The target was a YcfA family protein from Bacteroidales, or possibly one domain of it: MYNRSNITTFAVLKLNKRSMKVVKVSKIIHDLEKAGWRMDRMRGSHREYVHPTKKGTVTVNGKKSDDVCGFLLKSIERQSGMKF

The starting binder was a nanobody, numbered here sequentially rather than by an antibody scheme: EVQLLESGGGLVQPGGSLRLSCAASGRTDSILAMGWFRQAPGKGREFVATILTFNDNAYYGDSVKGRFTISRDNSKNTAYLQMNSLRAEDTAVYYCAAMDLSGGNLRRPEEYAYWGQGTQVTVSS

This is the structural model for those sequences.
């Protein structure tokens, strides 16, 4: 017998879809650089950013003209501590 | 699982028009975006267009912007690609693709979970 947790999971997925944000890669890069992140490595469309006072790296995959959403955008936000 | 069925391909003269359809069935409430990629012989899959199912915002590849229009009929779970002012370089197999709710990069084929079998579009005099 399904319980309330299954219904709650479906409702959360539907809510995430309605609140889904799409952000252009060029905007992400601009905002990262404005916040002090510097590109440490680039291979094709693969960019890795570091910050002089913050731990870890931020990985931004895709061409500047690309549009990202979902877990990819959330991963960038988590890595950088920023919202886009 | 989601199944995608394309239709509408064919042979057309330069300057002509075609309309592709992609009907989705199965768990269609799990689709975030529906779109098209195309592949010409000896090339990789090129992003053509995609449309978001929650707000109908559309995104286009640079080579087709202004000539192609993507639209959607939610009641039929169907996306349409209106292709106008067709050129020889538009000749390719056109694949319908769908992105699930986890999202990703809308322009990268590797980010799309479901794929149709493809329909041939040939632009030739």
């Amino acid at each position: 017998m399904y319980n309330r947790s299954n219904i709650t999971t479906f409702a959360v997925l539907k809510l995430n879809k309605r609140s889904m944000k799409v952000v252009k890669v060029s905007k992400i890069i601009h905002d990262l650089e404005k916040a002090g992140w510097r590109m440490d490595r680039m291979r094709g469309s693969h960019r890795e950013y570091v910050h002089p006072t913050k731990k870890g790296t931020v990985t931004v995959n895709g061409k500047k003209s690309d549009d990202v959403c979902g877990f990819l955008l959330k991963s960038i936000e988590r890595q950088s501590g920023m919202k886009f | 699982e989601v199944q995608l069925l394309e239709s509408g391909g064919g042979l057309v003269q330069p300057g002509g028009s075609l309309r592709l359809s992609c009907a989705a069935s199965g768990r269609t409430d799990s689709i975030l975006a529906m779109g098209w990629f195309r592949q010409a012989p000896g090339k990789g899959r090129e992003f053509v267009a995609t449309i978001l199912t929650f707000n109908d915002n559309a995104y286009y590849g640079d080579s087709v912007k202004g000539r192609f229009t993507i639209s959607r009929d939610n009641s039929k779970n169907t996306a349409y690609l209106q292709m106008n002012s067709l050129r020889a370089e538009d000749t390719a197999v056109y694949y319908c693709a769908a992105m699930d709710l986890s999202g990703g990069n809308l322009r990268r084929p590797e980010e799309y979970a479901y794929w149709g079998q493809g329909t041939q579009v040939t632009v030739s005099s």

The site centred on a target loop, S65 to G70, and the helical residues F71 and L72 that follow it, with a second patch running from K17 to K24. The nanobody's CDR3 lay along the loop, pairing backbone to backbone with the target's D67, C69 and F71, while CDR1 and CDR2 met the second patch. All structures and binding effects described here were computed, not observed. Each round made one or more swaps in the incumbent, the best design up to that point.

Round 1 tried L32->P in CDR1, where the leucine rested against the target's M20. The computed call was that binding went down. The variant had no reliable pose, so its contacts could not be read, but proline restricts the backbone and lacks an amide hydrogen, and may have distorted the loop.

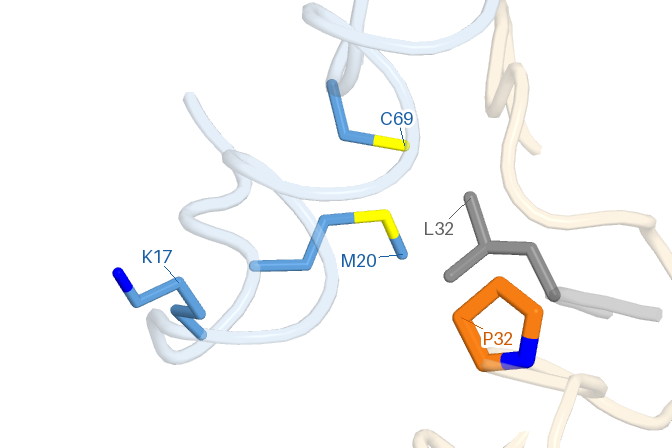
L32->P near the target's K17, M20 and C69, with the old side chain gray, the new one orange and target residues blue. Here and below, any dashes link polar atoms that lie close in one sampled model; some don't hold up in repeat predictions, and the text doesn't count them.

Round 2 made Y59->D in CDR2, replacing a ring that lay against the target's V22 and D67. Modelling placed the variant far below the incumbent. No dependable pose emerged. Aspartate would remove the cover over V22 and bring a negative charge toward D67, either of which could explain the loss.

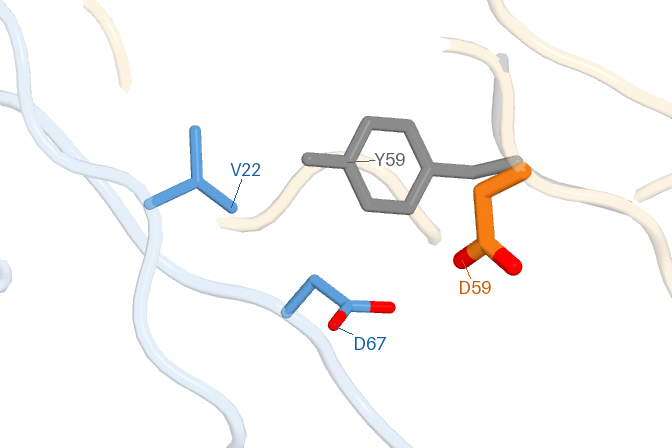
Y59->D laid onto the earlier design's pose, beside the target's V22 and D67.

In round 3, L106->D changed a CDR3 residue that packed against the same two target residues and shared a backbone hydrogen bond with D67. Predicted affinity was much lower, and the binding mode was again uncertain. A carboxylate was probably ill suited to a spot between a nonpolar valine and another acid.

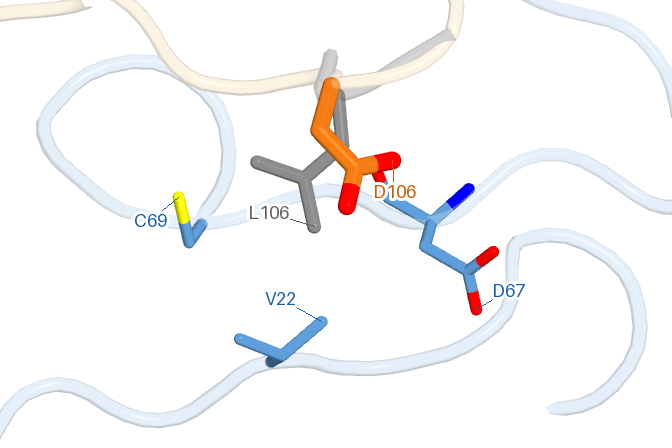
L106->D laid onto the earlier design's pose, with the target's V22, D67 and C69.

Round 4 combined two CDR3 swaps, L101->D/E111->Y. The leucine had contacted the target's L13 and K17, while the glutamate only grazed its L72. The predicted verdict was greatly improved binding, and the variant became the incumbent. D101 kept contact with K17 alone, and Y111 settled against the target's F71 and L72. An aromatic ring suits that hydrophobic pair, and an acid may suit the neighbourhood of a lysine, but neither swap was tested alone, so the credit could not be divided.

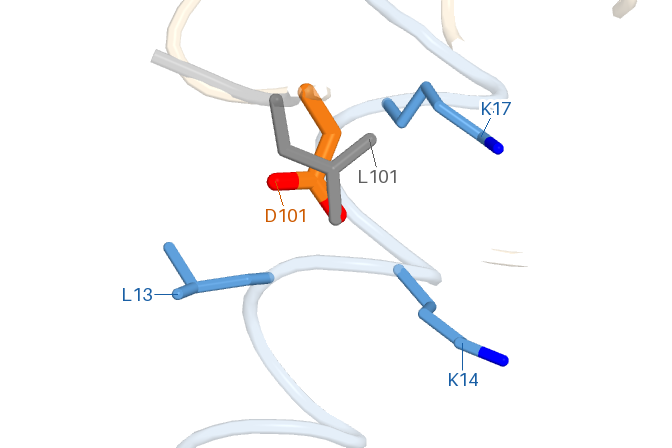
L101->D, one of the two swaps, near the target's L13, K14 and K17.

Round 5 tried G103->D/Y111->T in CDR3. The glycine sat in glancing contact with the target's C69, G70 and F71, and the tyrosine covered its F71 and L72. Binding was called sharply down in the model, which found no trustworthy pose. Crowding by the aspartate, loss of the aromatic cover, or both could have been responsible.

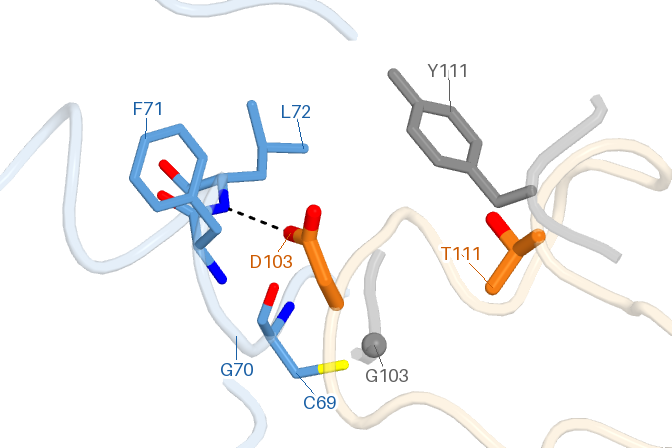
G103->D/Y111->T beside the target's C69, G70, F71 and L72.

Round 6 made D29->S in CDR1, at a residue joined to the target's K17 by a backbone hydrogen bond. The calculation put the variant about level with the incumbent, which was retained. Serine kept the bond, suggesting that the acidic side chain had contributed little.

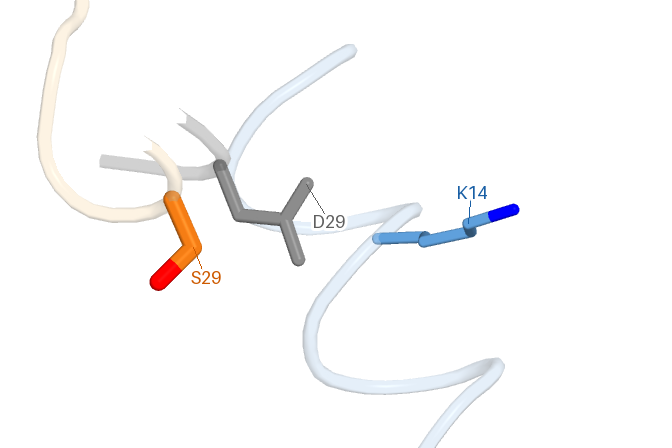
D29->S shown with the target's K14.

In round 7, F54->T replaced a CDR2 ring that leaned on the target's R18 and M20 in the incumbent. Predicted affinity was higher, and the swap was carried forward. Threonine touched the target's K17 instead. A small polar residue may have fitted this charged edge more comfortably, although the contacts alone did not account for the gain.

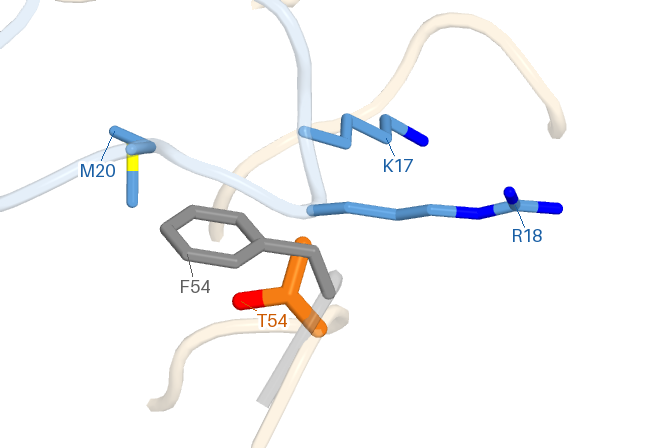
F54->T near the target's K17, R18 and M20.

Round 8 tested G103->M, at the CDR3 glycine that skimmed the target's C69, G70 and F71. The modelled verdict was greatly reduced binding. Methionine only brushed those residues and L72. The binder's L106 and R107 gained packing, but its Y111 left the target's F71 and its D29 lost the bond to K17. The added side chain seemed to displace useful contacts while offering little itself.

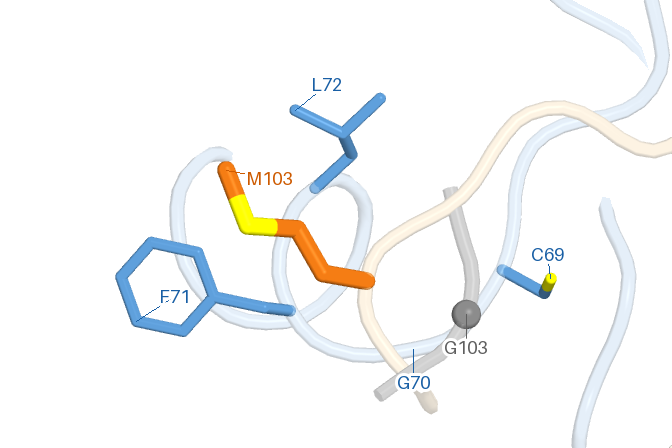
G103->M with the target's C69, G70, F71 and L72.

Round 9 tried T53->L in CDR2, where the threonine by then scarcely reached the target's K17. The prediction was for flat binding, and the swap was not kept. Leucine made no lasting contact with the target, so its extra hydrophobic surface apparently went unused.

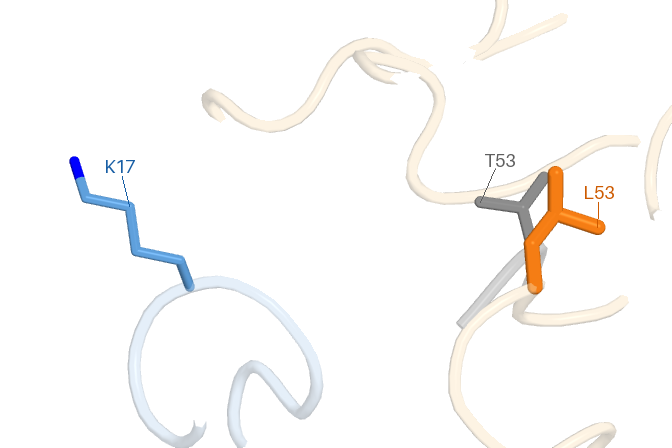
T53->L beside the target's K17.

Round 10 made R107->L in CDR3. The arginine formed a salt bridge with the target's D67, hydrogen-bonded to the backbone of S65 and lay against D66, though it also came near the like-charged K24. The variant was computed to fall far below the incumbent. Leucine packed against D66 and D67 but could supply neither polar interaction, the likely cause of the drop. The binder's R108 also came up against the target's K63, pairing two positive charges.

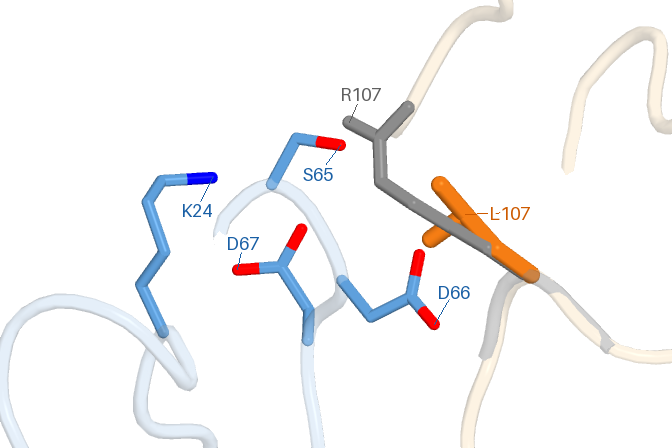
R107->L among the target's K24, S65, D66 and D67.

In round 11, L52->Y enlarged a CDR2 residue that made only faint contact with the target's V22. Expected affinity was lower. Yet the tyrosine packed against the target's M20, V22 and C69 and hydrogen-bonded to the M20 backbone. These added contacts did not explain the result, though fitting the ring may have carried a cost in strain.

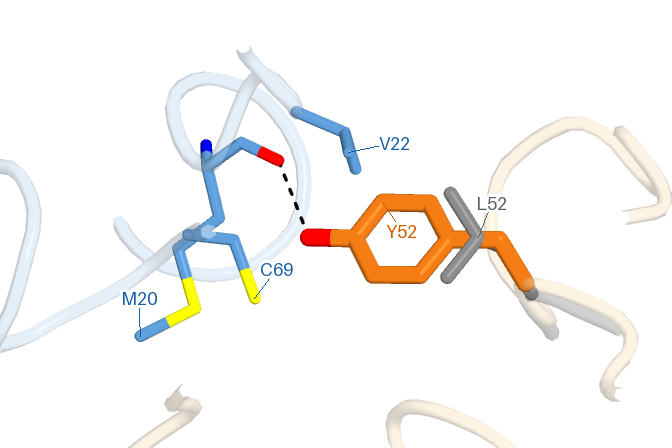
L52->Y with the target's M20, V22 and C69.

Round 12 tested G103->S, a small addition to the glycine lying lightly against the target's C69, G70 and F71. The computed verdict was a large reduction in binding. S103 formed a backbone hydrogen bond with the target's F71, while the binder's S102 lost its own. L106 gained contact with the target's C69, but D29 and T54 both let go of its K17. Since every replacement tried here fared badly, the loop probably needed the compactness or backbone freedom of glycine.

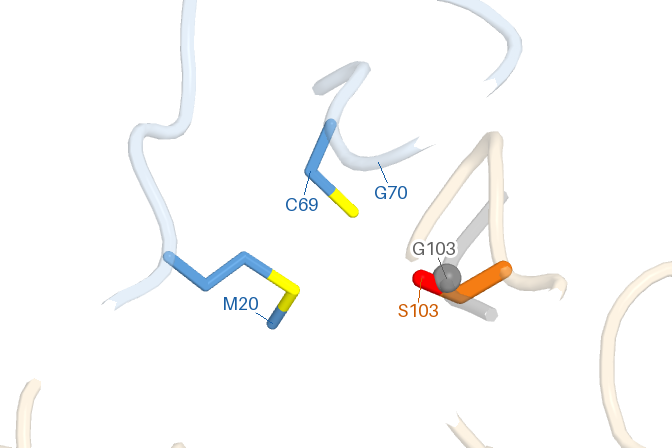
G103->S near the target's M20, C69 and G70.

Round 13 paired T53->S/L106->Y. The CDR2 threonine hardly touched the target's K17, whereas the CDR3 leucine packed against its V22 and D67 and paired with the D67 backbone. Predicted binding went steeply down, and no convincing pose was found. As position 53 had tolerated leucine, an oversized ring at 106 was the likelier cause, but the two swaps were not separated.

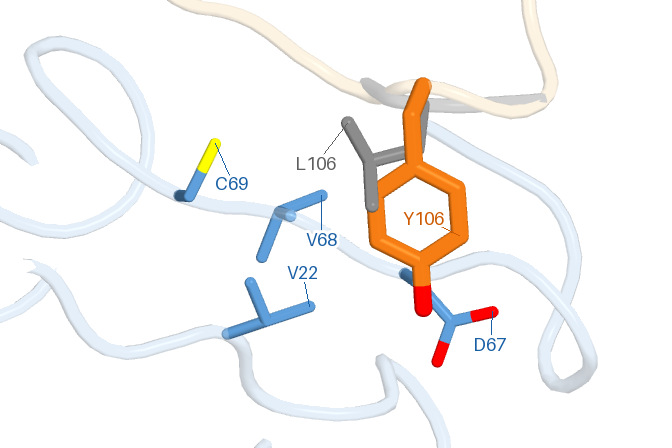
L106->Y, one of the two swaps, laid onto the earlier design's pose with the target's V22, D67, V68 and C69.

Round 14 tried L32->Y, at the CDR1 leucine resting on the target's M20. The model ranked it below the incumbent. Tyrosine contacted the target's M20 and C69 and hydrogen-bonded to the M20 backbone, while the binder's T54 lost touch with K17. As at position 52, a ring near M20 added contacts without predicted benefit, perhaps because space was limited.

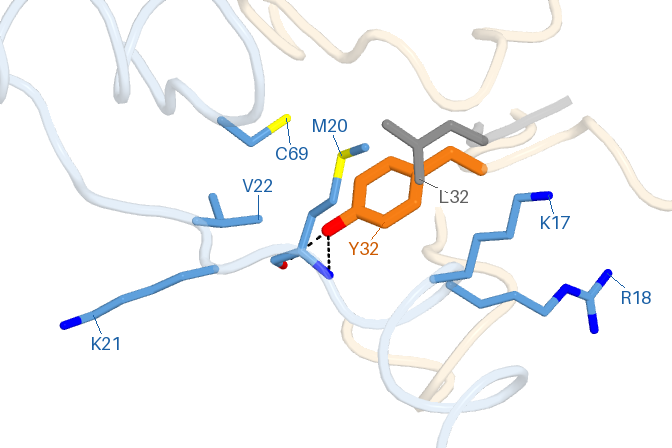
L32->Y with the target's K17, R18, M20, K21, V22 and C69.

Round 15 combined R27->K/R107->Y. R27, in CDR1, had no persistent target contact, while R107 held the salt bridge to the target's D67 and its links to S65 and D66. Modelled affinity was far lower. K27 stayed clear of the target, and Y107 packed against D66 and D67 with a hydrogen bond to the latter. The binder also lost the contacts of D29 and T54 with K17, and of L106 with V22. Together with round 10, this suggested that a neutral residue could not replace the positive charge at 107.

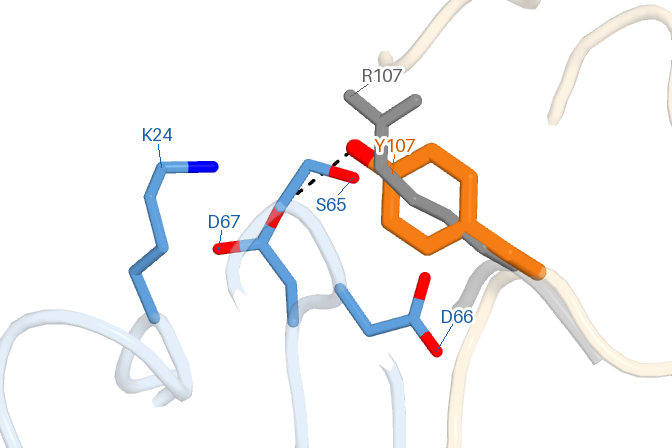
R107->Y, one of the two swaps, among the target's K24, S65, D66 and D67.

Round 16 made D29->N, at the CDR1 residue with a backbone hydrogen bond to the target's K17. The predicted verdict was essentially unchanged binding, and the incumbent stood. Asparagine had no stable target contact, which implied that even the backbone bond was dispensable.

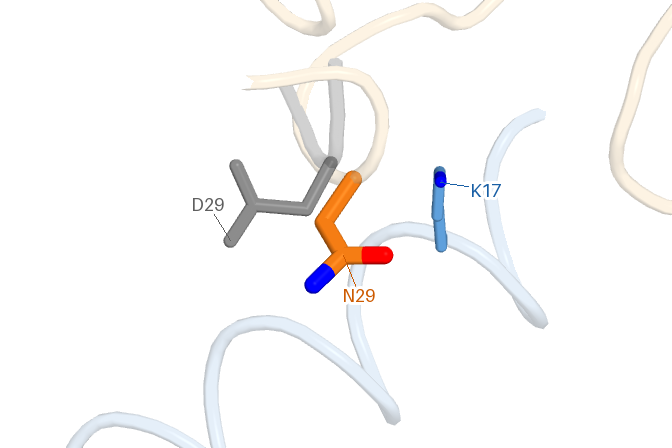
D29->N beside the target's K17.

In round 17, L32->A shortened the CDR1 side chain that lay on the target's M20. The computed call was that binding went up, and the variant became the incumbent. Alanine still touched M20. The binder's L52 now packed against the target's V22, T54 moved from K17 to S19, and D29 lost its bond to K17. A small residue probably let the surfaces settle together without the bulk of tyrosine or the backbone constraint of proline.

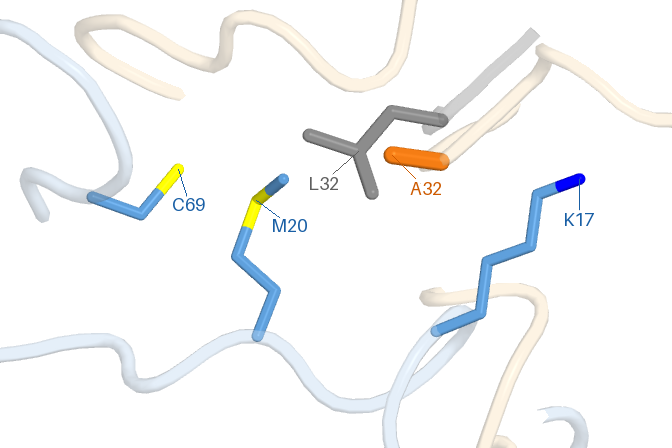
L32->A near the target's K17, M20 and C69.

Round 18 tried N105->H in CDR3, where the asparagine hydrogen-bonded to the target's D66 and packed against D66 and V68. Modelling put it far beneath the incumbent. Histidine kept that packing and reached the target's L72, but bonded to the backbone of N61 instead of to D66. The binder's R108 gained a salt bridge with D66 as R107 lost its packing there. The original arrangement around D66 was apparently worth more than these replacements.

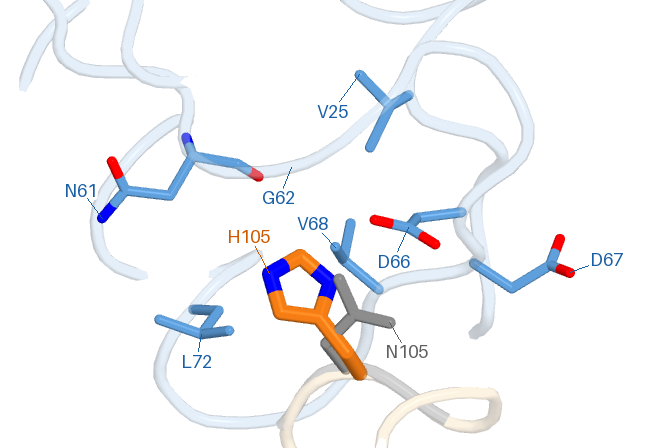
N105->H with the target's N61, D66, V68 and L72 among the residues drawn.

Round 19 tested G104->Y, at a CDR3 glycine paired through its backbone with the target's C69. Predicted affinity was much lower. Tyrosine preserved that bond and packed against the target's L72, but the binder's Y111 lost both F71 and L72, and S102 lost its backbone bond to F71. New contacts from the binder's L52, R107 and R108 did not compensate. The ring appeared to compete with Y111 for the same surface.

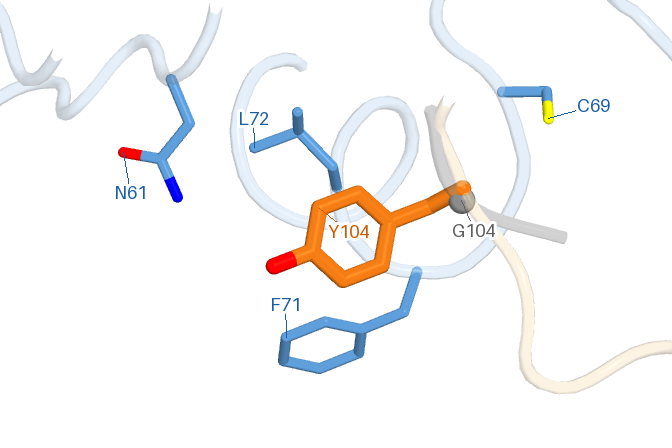
G104->Y near the target's N61, C69, F71 and L72.

The best design overall came from round 17 and carried L32->A/F54->T/L101->D/E111->Y. Its interface was modelled with confidence, and it was predicted to bind far better than the starting nanobody.

Its sequence was: EVQLLESGGGLVQPGGSLRLSCAASGRTDSIAAMGWFRQAPGKGREFVATILTTNDNAYYGDSVKGRFTISRDNSKNTAYLQMNSLRAEDTAVYYCAAMDDSGGNLRRPEYYAYWGQGTQVTVSS

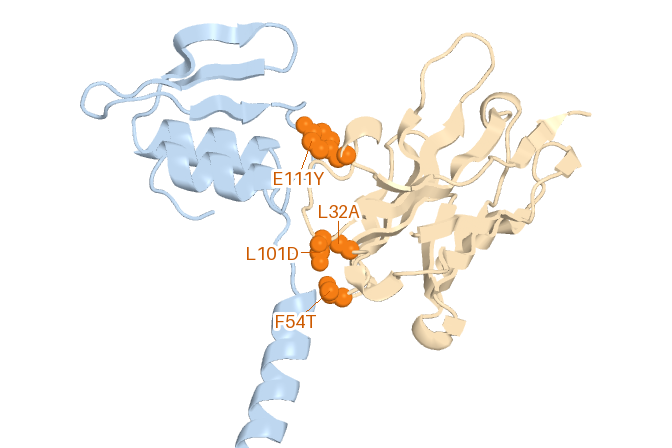
The whole final complex, with the target pale blue, the binder pale orange and side chains that differ from the start as orange spheres.

The predictions favored a binder whose CDR3 lay closely along the target's loop, with S102, G104 and L106 bonded to the backbone of F71, C69 and D67. That arrangement called for glycine at 103 and 104, asparagine at 105 for the target's D66, and arginine at 107 for its D67. The target's V22 was best covered by the binder's L106 and Y59, and its F71 and L72 by tyrosine at 111, although that swap's benefit was seen only together with aspartate at 101. Near the target's S19 and M20, small side chains were preferred, alanine at 32 and threonine at 54, while binder positions 29 and 53 appeared tolerant. The changes to avoid were acids at 59 or 106, neutral residues at 107, histidine at 105, proline at 32, side chains on the two glycines, and tyrosine at 32, 52 and probably 106, even where a larger residue made more contacts.